Researcher: The target is a penicillin-binding transpeptidase domain-containing protein from an unclassified Amycolatopsis, possibly just one domain of it.

Target sequence: YSPPPASALGEVRKLMRAVVTSGTGRAAGAAGNVFGKTGTAQFGDGSNATGWFVGYRDKVAFAVVLENSNDSGPAVQLAAKFLKAL

Starting minibinder: GLRVRRREYRPGPNTRILVIEIEDVDDDDPGYVVLRARRRLSSGRIVVFEAIFDLRERTPVLADLYEYDADDEQ

A model of the two together, with the target as the first chain:
Amino acid sequence: YSPPPASALGEVRKLMRAVVTSGTGRAAGAAGNVFGKTGTAQFGDGSNATGWFVGYRDKVAFAVVLENSNDSGPAVQLAAKFLKAL
Amino acid sequence: GLRVRRREYRPGPNTRILVIEIEDVDDDDPGYVVLRARRRLSSGRIVVFEAIFDLRERTPVLADLYEYDADDEQ
């Protein structure tokens, strides 16, 4: 791990907040001041797709990983539910 | 020093939730934390999910994210 410049961390934080306030992670906003990034990954012939939502709230870093899913939306929904119950 | 609590939840057969609660950070050397999970593909191969959170901004900022094949580790 090669740490980026501190100014780059500030920009990443702003982008991750925007994902939740106005982007693909919007459903996670119900759990508070959440910062996040959605994504999908595929392996092999695409039959092993993964949908995920990774982020943090305050002092809690988290990842929700959905195996066999091409859609990160359910990962965002589950993260919101989990963080509210935490 | 850096003090954390790591937890993993598996609420369903295809679902994992990885959590790091950051309890204390050394202000002089904040460091970073890593969320890492291994998972099995339908082919039988093992892949690793790895997210790196930098702690210099008082909260854990996602600085890097990798998925890689464990059989191709160097």
């Amino acid at each position: 791990y090669s740490p980026p410049p501190a100014s780059a961390l500030g920009e990443v934080r702003k982008l991750m907040r925007a994902v939740v306030t106005s982007g693909t992670g919007r459903a996670a906003g119900a759990a508070g001041n959440v910062f996040g990034k959605t994504g999908t990954a595929q392996f092999g012939d695409g039959s092993n797709a993964t949908g995920w939502f990774v982020g943090y709230r305050d002092k809690v870093a988290f990842a929700v990983v959905l195996e066999n899913s091409n859609d990160s939306g359910p990962a965002v929904q589950l993260a919101a539910k989990f963080l509210k119950a935490l | 020093g850096l003090r954390v609590r790591r937890r993993e939840y598996r609420p369903g057969p295809n679902t994992r939730i990885l959590v790091i609660e950051i309890e204390d950070v050394d202000d002089d050397d904040p460091g970073y934390v890593v969320l890492r999970a291994r998972r099995r593909l339908s082919s039988g191969r093992i892949v690793v999910f790895e997210a790196i959170f930098d702690l210099r901004e008082r909260t854990p900022v996602l600085a890097d994210l990798y998925e890689y094949d464990a059989d191709d580790e160097q």

How does the binder sit?

Modeller: Its second strand pairs backbone to backbone with the target's Lys59 to Glu67 stretch. Binder Tyr9, Ile17 and Val19 meet target helix residue Phe82, while strands three to five cover a largely hydrophobic surface including target Phe43, Trp52 and Val54. All structures and effects on binding here are computed, not measured.

Researcher: What's the likely effect of p.Ile22Met, p.Val61Ala and p.Leu65Phe in the binder?

Modeller: Likely a large loss in binding. In strand five, Ala61 gives up valine's packing against target Leu9 and Val12, while Phe65 keeps target Trp52 and adds Val54. Met22 retains its contacts with target Lys59. Hydrogen bonds to the target's N-terminal loop also disappear, but no single substitution can be blamed.

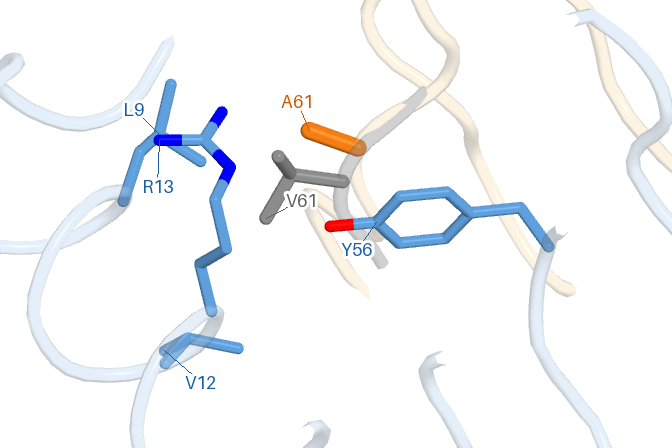
Position 61 with p.Val61Ala near target Leu9, Val12, Arg13 and Tyr56, with the old side chain gray, the new one orange and target residues blue. Only one of the repeated predictions is pictured each time, with dashes for its possible hydrogen bonds; the description keeps to bonds found in a majority of the models.

Researcher: Is the candidate with p.Tyr9Trp, p.Val19Leu, p.Pro60Glu and p.Val61Trp a poorer binder than the current lead?

Modeller: Yes, far poorer by prediction, and it cannot be placed reliably. Binder Tyr9 and Val19 originally touch target Phe82, Pro60 touches target Tyr56, and Val61 touches target Leu9. Extra bulk and charge may fit badly on these nonpolar surfaces.

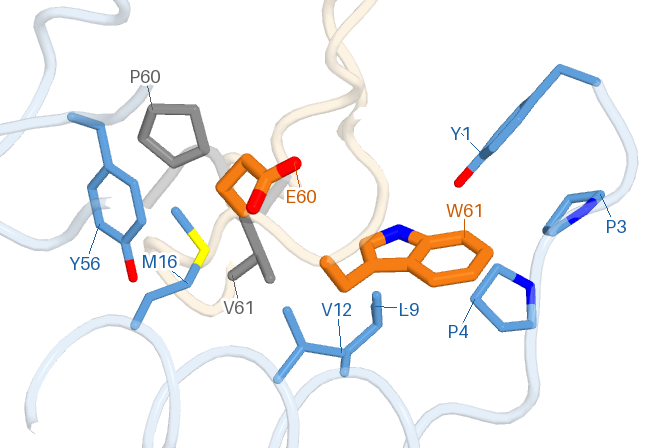
The p.Val61Trp and p.Pro60Glu variant laid onto the earlier pose, near target Leu9, Val12, Met16 and Tyr56.

Researcher: Does the candidate with p.Val19Leu, p.Ile22Leu, p.Leu35Phe and p.Arg39Asp lose affinity?

Modeller: Yes, predicted affinity falls sharply. Leu19 trades target Phe82 for Phe62, and Phe35 loses leucine's hold on target Phe62 and Ala63. Asp39 drops arginine's hydrogen bond to target Thr50 and puts a negative charge beside target Glu67, a possible repulsion. Leu22 keeps its contacts.

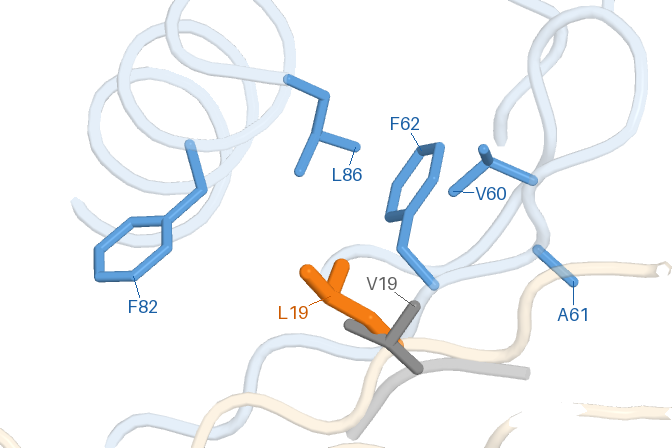
The p.Val19Leu site near target Phe62, Phe82 and Leu86.

Researcher: Briefly: p.Asn14Asp, p.Arg39Asn and p.Asp54Glu, and binding?

Modeller: No real effect is predicted. Asn39 also loses the bond to target Thr50, so that bond looks dispensable. Asp14, in a loop, brings negative charge near target Glu67 but gains a hydrogen bond to target Asn68, perhaps compensating. Glu54 still bonds to target Tyr1.

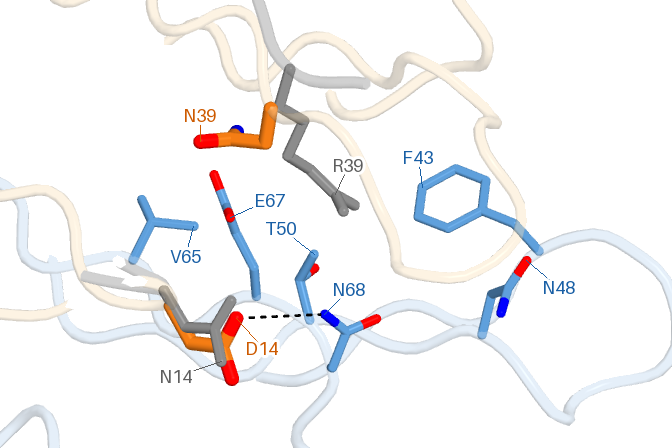
The p.Asn14Asp and p.Arg39Asn sites near target Thr50, Glu67 and Asn68.

Researcher: Would p.Ile20Val, p.Ile22Val and p.Leu65Ala be considered affinity-maturing?

Modeller: No, modelled affinity stays flat. Val20 and Val22 keep their backbone bonds to target Ala61 and Lys59, and Ala65 still reaches target Trp52. Strand pairing uses main-chain atoms, which may explain why smaller side chains suffice. The starting design remains the current lead.

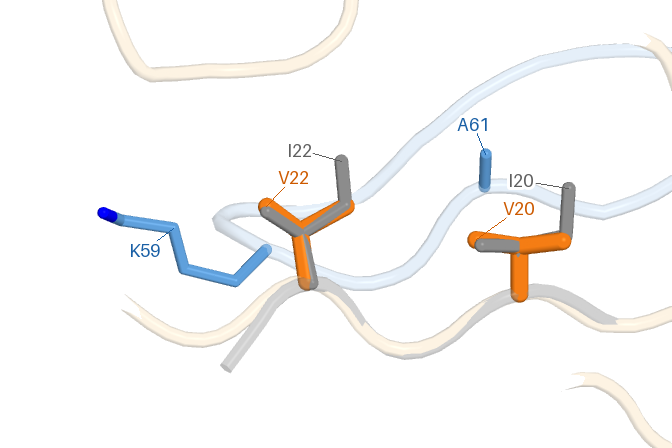
The p.Ile20Val and p.Ile22Val sites beside target Lys59 and Ala61.

Researcher: What's your best estimate for p.Leu18Gly, p.Ile22Leu, p.Phe49Leu and p.Arg56Asp: stronger, weaker or preserved binding?

Modeller: Much weaker, by this estimate. Gly18 keeps its backbone bond to target Ala63 but loses the packing, and glycine's flexibility may loosen the strand. In strand four, Leu49 keeps target Trp52 but loses Val54 and Ala63. Asp56 forfeits arginine's contacts with target Pro4 and Leu9. Leu22 behaves like isoleucine.

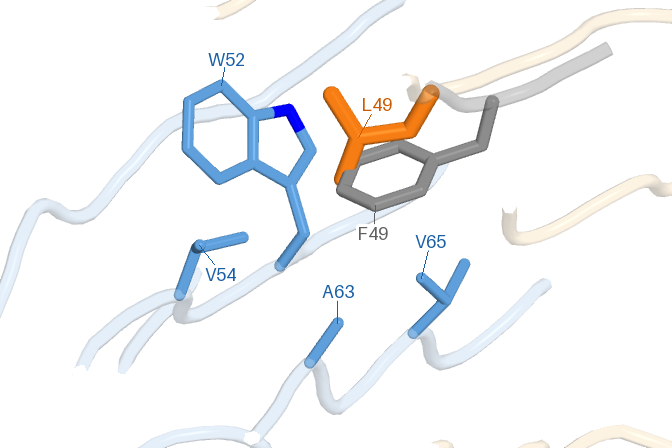
The p.Phe49Leu site near target Trp52, Val54, Ala63 and Val65.

Researcher: What's the likely effect of p.Tyr9Arg, p.Arg16Gln, p.Leu18Arg and p.Leu41Asn?

Modeller: Likely a large loss, with no dependable binding arrangement. Binder Tyr9, Leu18 and Leu41 originally rest against target Phe82, Ala63 and Phe43, so polar replacements plausibly spoil hydrophobic packing. Position 16 pairs with target Val65 through its backbone, which glutamine could in principle still do.

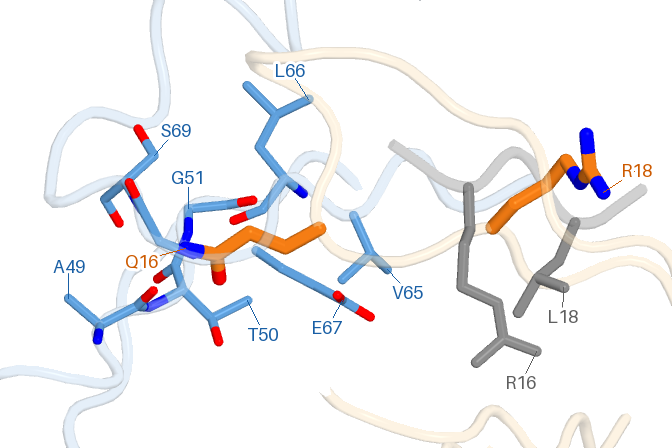
The p.Leu18Arg and p.Arg16Gln variant laid onto the earlier pose, near target Val65, Leu66 and Glu67.

Researcher: Is the candidate with p.Tyr9Leu, p.Phe49Tyr, p.Glu57Met and p.Leu65Phe a poorer binder?

Modeller: No, it is predicted to be equivalent. Binder Leu9 still covers target Phe82, and Tyr49 moves to target Thr50 and Val65. Met57 loses the salt bridge to target Arg13 while packing against target Leu9 and Gly10, so that bridge seems optional. Phe65 again adds target Val54.

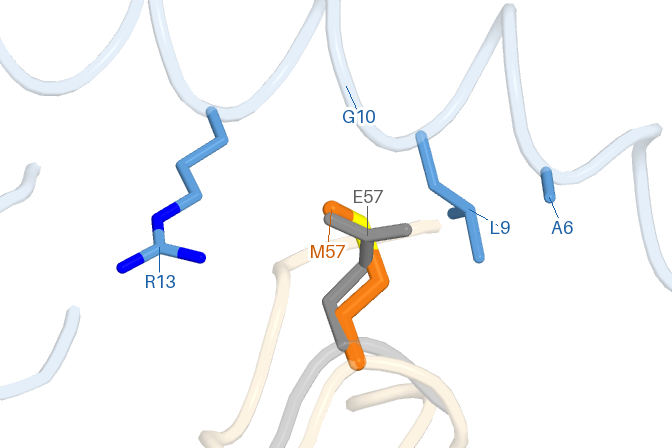
The p.Glu57Met site near target Leu9, Gly10 and Arg13.

Researcher: Does the candidate with p.Ile17Leu, p.Phe49Ile and p.Glu67Leu lose affinity?

Modeller: No, computed affinity is preserved. Leu17 lets go of target Val64 and Leu78 but keeps Phe82. Ile49 shifts to target Val65, and in strand five Leu67 exchanges target Phe43 for Trp52. These hydrophobic contacts appear to have room to rearrange.

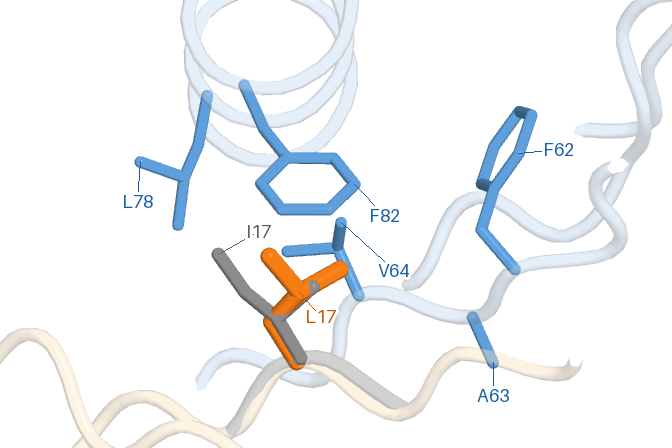
The p.Ile17Leu site near target Val64, Leu78 and Phe82.

Researcher: Briefly: p.Leu18Ala, p.Leu62Arg and p.Glu67Lys, and binding?

Modeller: They are predicted to impair it severely, leaving no trustworthy pose. Binder Leu62 originally lies against target Met16, Lys37 and Val54, where arginine could bury a charge near another positive group. Ala18 shortens a side chain touching target Ala63, and Lys67 reverses the charge beside target Phe43. Their individual shares are unknown.

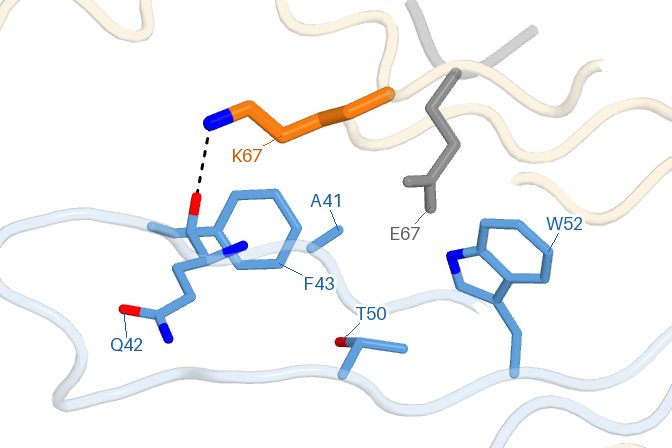
The p.Glu67Lys site near target Phe43, Thr50 and Trp52.

Researcher: Would p.Ile20Ala, p.Ser42Arg and p.Glu67Trp be considered affinity-maturing?

Modeller: Yes, they mature predicted affinity, and this becomes the current lead. Where glutamate touches only target Phe43, Trp67 spreads across target Ala41, Phe43, Thr50, Trp52 and Val65. A broad ring suits that partly aromatic patch and is the likeliest contributor, though it is never tested alone. Ala20 keeps its backbone bond, while Arg42 loses serine's bond to target Asn48 and only grazes target Asp45.

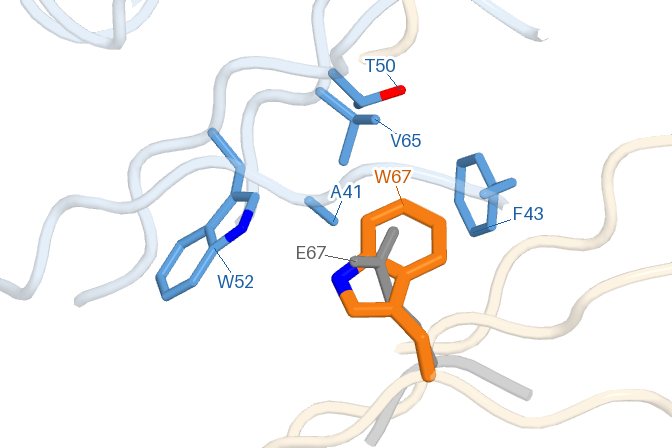
The p.Glu67Trp site among target Ala41, Phe43, Thr50, Trp52 and Val65.

Researcher: On that lead, do you estimate that p.Ala20Val, p.Ile52Tyr, p.Asp54Pro and p.Val61Ala strengthen, weaken or preserve binding?

Modeller: Preserve it, by this estimate, and the current lead stands. Val20 keeps the strand pairing. Tyr52 stays on target Tyr1, and Pro54 replaces a hydrogen bond there with packing on target Tyr1 and Pro3. Ala61 again leaves target Leu9, but bonds through the backbone to target Tyr56 while binder Leu62 picks up that leucine. Alanine at 61 therefore seems tolerable in some settings.

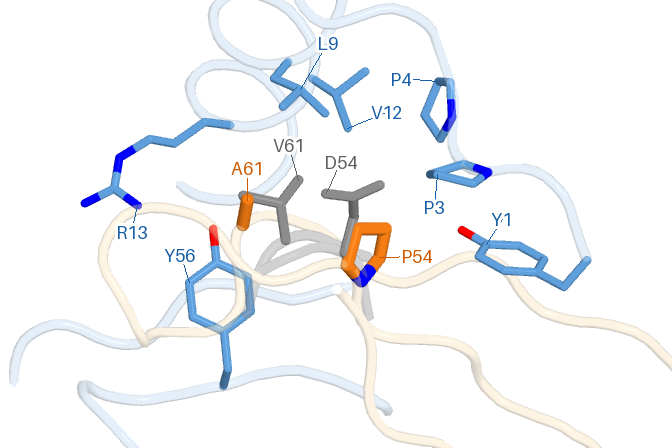
The p.Asp54Pro and p.Val61Ala sites near target Tyr1, Pro3, Leu9 and Tyr56.

Researcher: What's the likely effect of p.Glu57Tyr, p.Thr59Ile, p.Pro60Val and p.Val61Trp?

Modeller: Likely a loss in binding. Strand five appears to slide: Ile59 and Val60 leave target Tyr56 for Met16 and its neighbours, and Trp61 moves from target Leu9 and Val12 to Tyr1 and Pro4. Tyr57 trades the salt bridge with target Arg13 for a backbone bond. Added hydrophobic bulk may be displacing the strand instead of improving its fit.

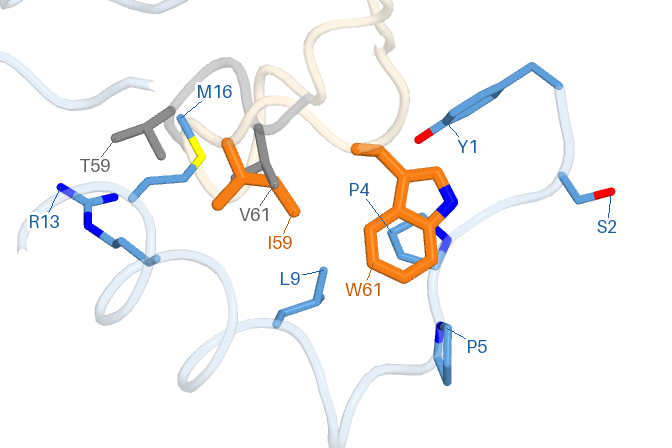
The p.Val61Trp and p.Thr59Ile sites, with the old binder laid onto the new pose, near target Tyr1, Pro4, Arg13 and Met16.

Researcher: Is the candidate with p.Asp27Pro, p.Arg56Asp, p.Glu57Asp and p.Asp64Asn a poorer binder than the current lead?

Modeller: No, it is predicted to bind better and takes over as the current lead. In strand five, Asn64 gains a hydrogen bond to target Lys37, where aspartate has no lasting contact. In the preceding loop, Asp56 lets go of the target and Asp57 swaps target Leu9 and Arg13 for a backbone bond to target Lys59. Position 27 stays off the interface. The pose shifts, bringing binder Glu21 onto target Val60 and Val34 onto target Tyr1, so the gain may reflect overall reseating. Asp56 also appears in an earlier, much weaker candidate, so it is not decisive alone.

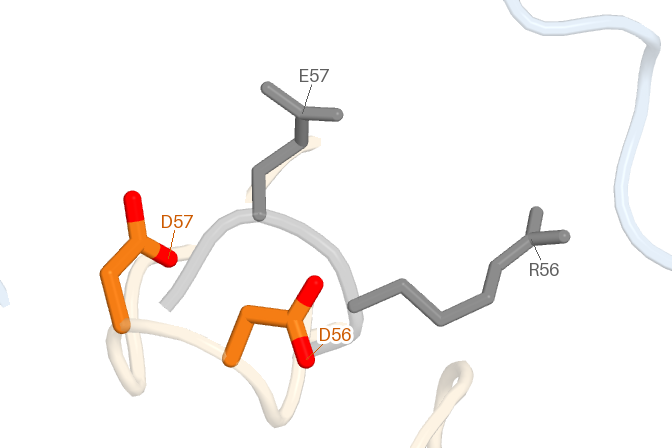
The p.Glu57Asp and p.Arg56Asp sites, with the old binder laid onto the new pose and no target residue close enough to draw.

Researcher: Does the candidate with p.Tyr9Pro, p.Val34Ala, p.Leu41Ile and p.Phe53Met lose affinity?

Modeller: Yes, a great deal is predicted to be lost. Ala34 no longer reaches target Tyr1, and Met53 gives up phenylalanine's packing on target Ala61. Ile41 keeps target Glu67. Pro9 still touches target Phe82, but proline may distort strand one, and binder Ile17 loses that same ring.

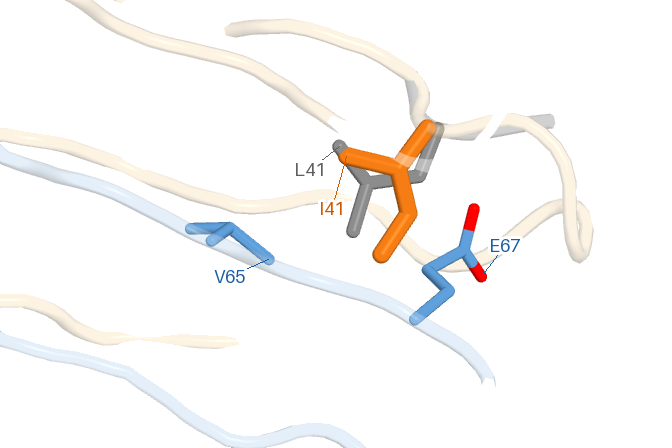
The p.Leu41Ile site near target Val65 and Glu67.

Researcher: Briefly: p.Val34Lys, p.Leu41Glu and p.Ser43Ala, and binding?

Modeller: They impair it, by prediction. Lys34 loses target Tyr1, and Glu41 moves from target Glu67 to Phe43, possibly avoiding like charge. In the adjoining loop, Ala43 loses serine's hydrogen bonds to target Glu67, and binder Arg42's backbone bond there goes too.

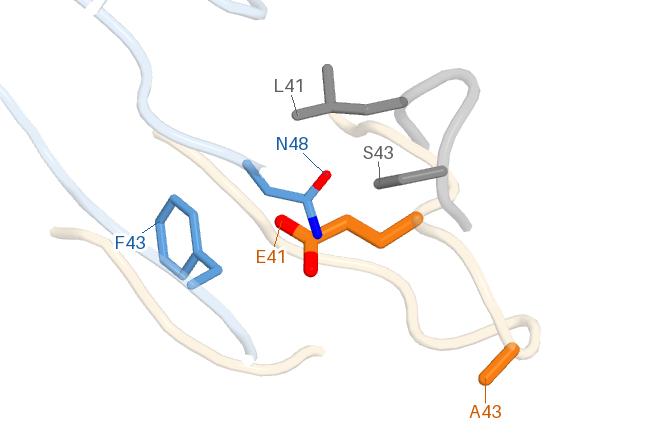
The p.Leu41Glu and p.Ser43Ala sites, with the old binder laid onto the new pose, near target Phe43 and Asn48.

Researcher: Which design is best overall?

Modeller: The current lead, carrying p.Ile20Ala, p.Asp27Pro, p.Ser42Arg, p.Arg56Asp, p.Glu57Asp, p.Asp64Asn and p.Glu67Trp. It is predicted to bind far better than the start, with a confidently modelled interface.

Final sequence: GLRVRRREYRPGPNTRILVAEIEDVDPDDPGYVVLRARRRLRSGRIVVFEAIFDLDDRTPVLANLYWYDADDEQ

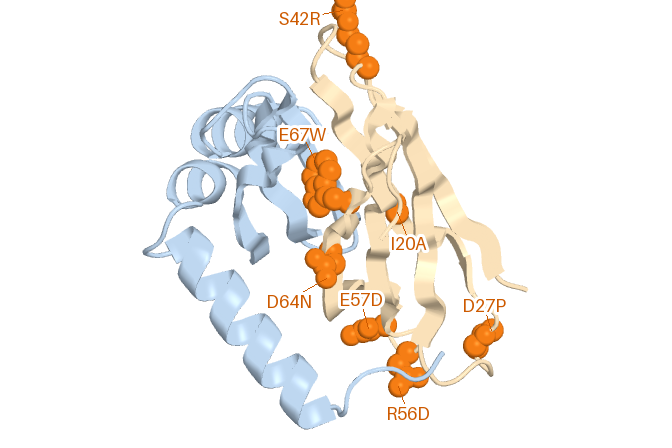
The final complex, target pale blue and binder pale orange, with side chains that differ from the start as orange spheres.

Researcher: What does this target want from a binder?

Modeller: The predictions favor backbone pairing from binder positions 14, 16, 18 and 20, with a small side chain sufficient at 20. They favor hydrophobic residues at 9, 17 and 19 against target Phe82, a nonpolar or aromatic residue at 49 over the target's strands, and tryptophan at 67 by target Phe43 and Trp52. In the final pose, Val34 and Phe53 add packing, while Ser43 and Asn64 supply hydrogen bonds to target Glu67 and Lys37.

They disfavor candidates that replace Leu18, Val19 or Leu41, put tryptophan at 61, or introduce charge at hydrophobic positions such as 9, 34 and 62. Because every substitution arrives with others, these preferences remain inferences from combinations.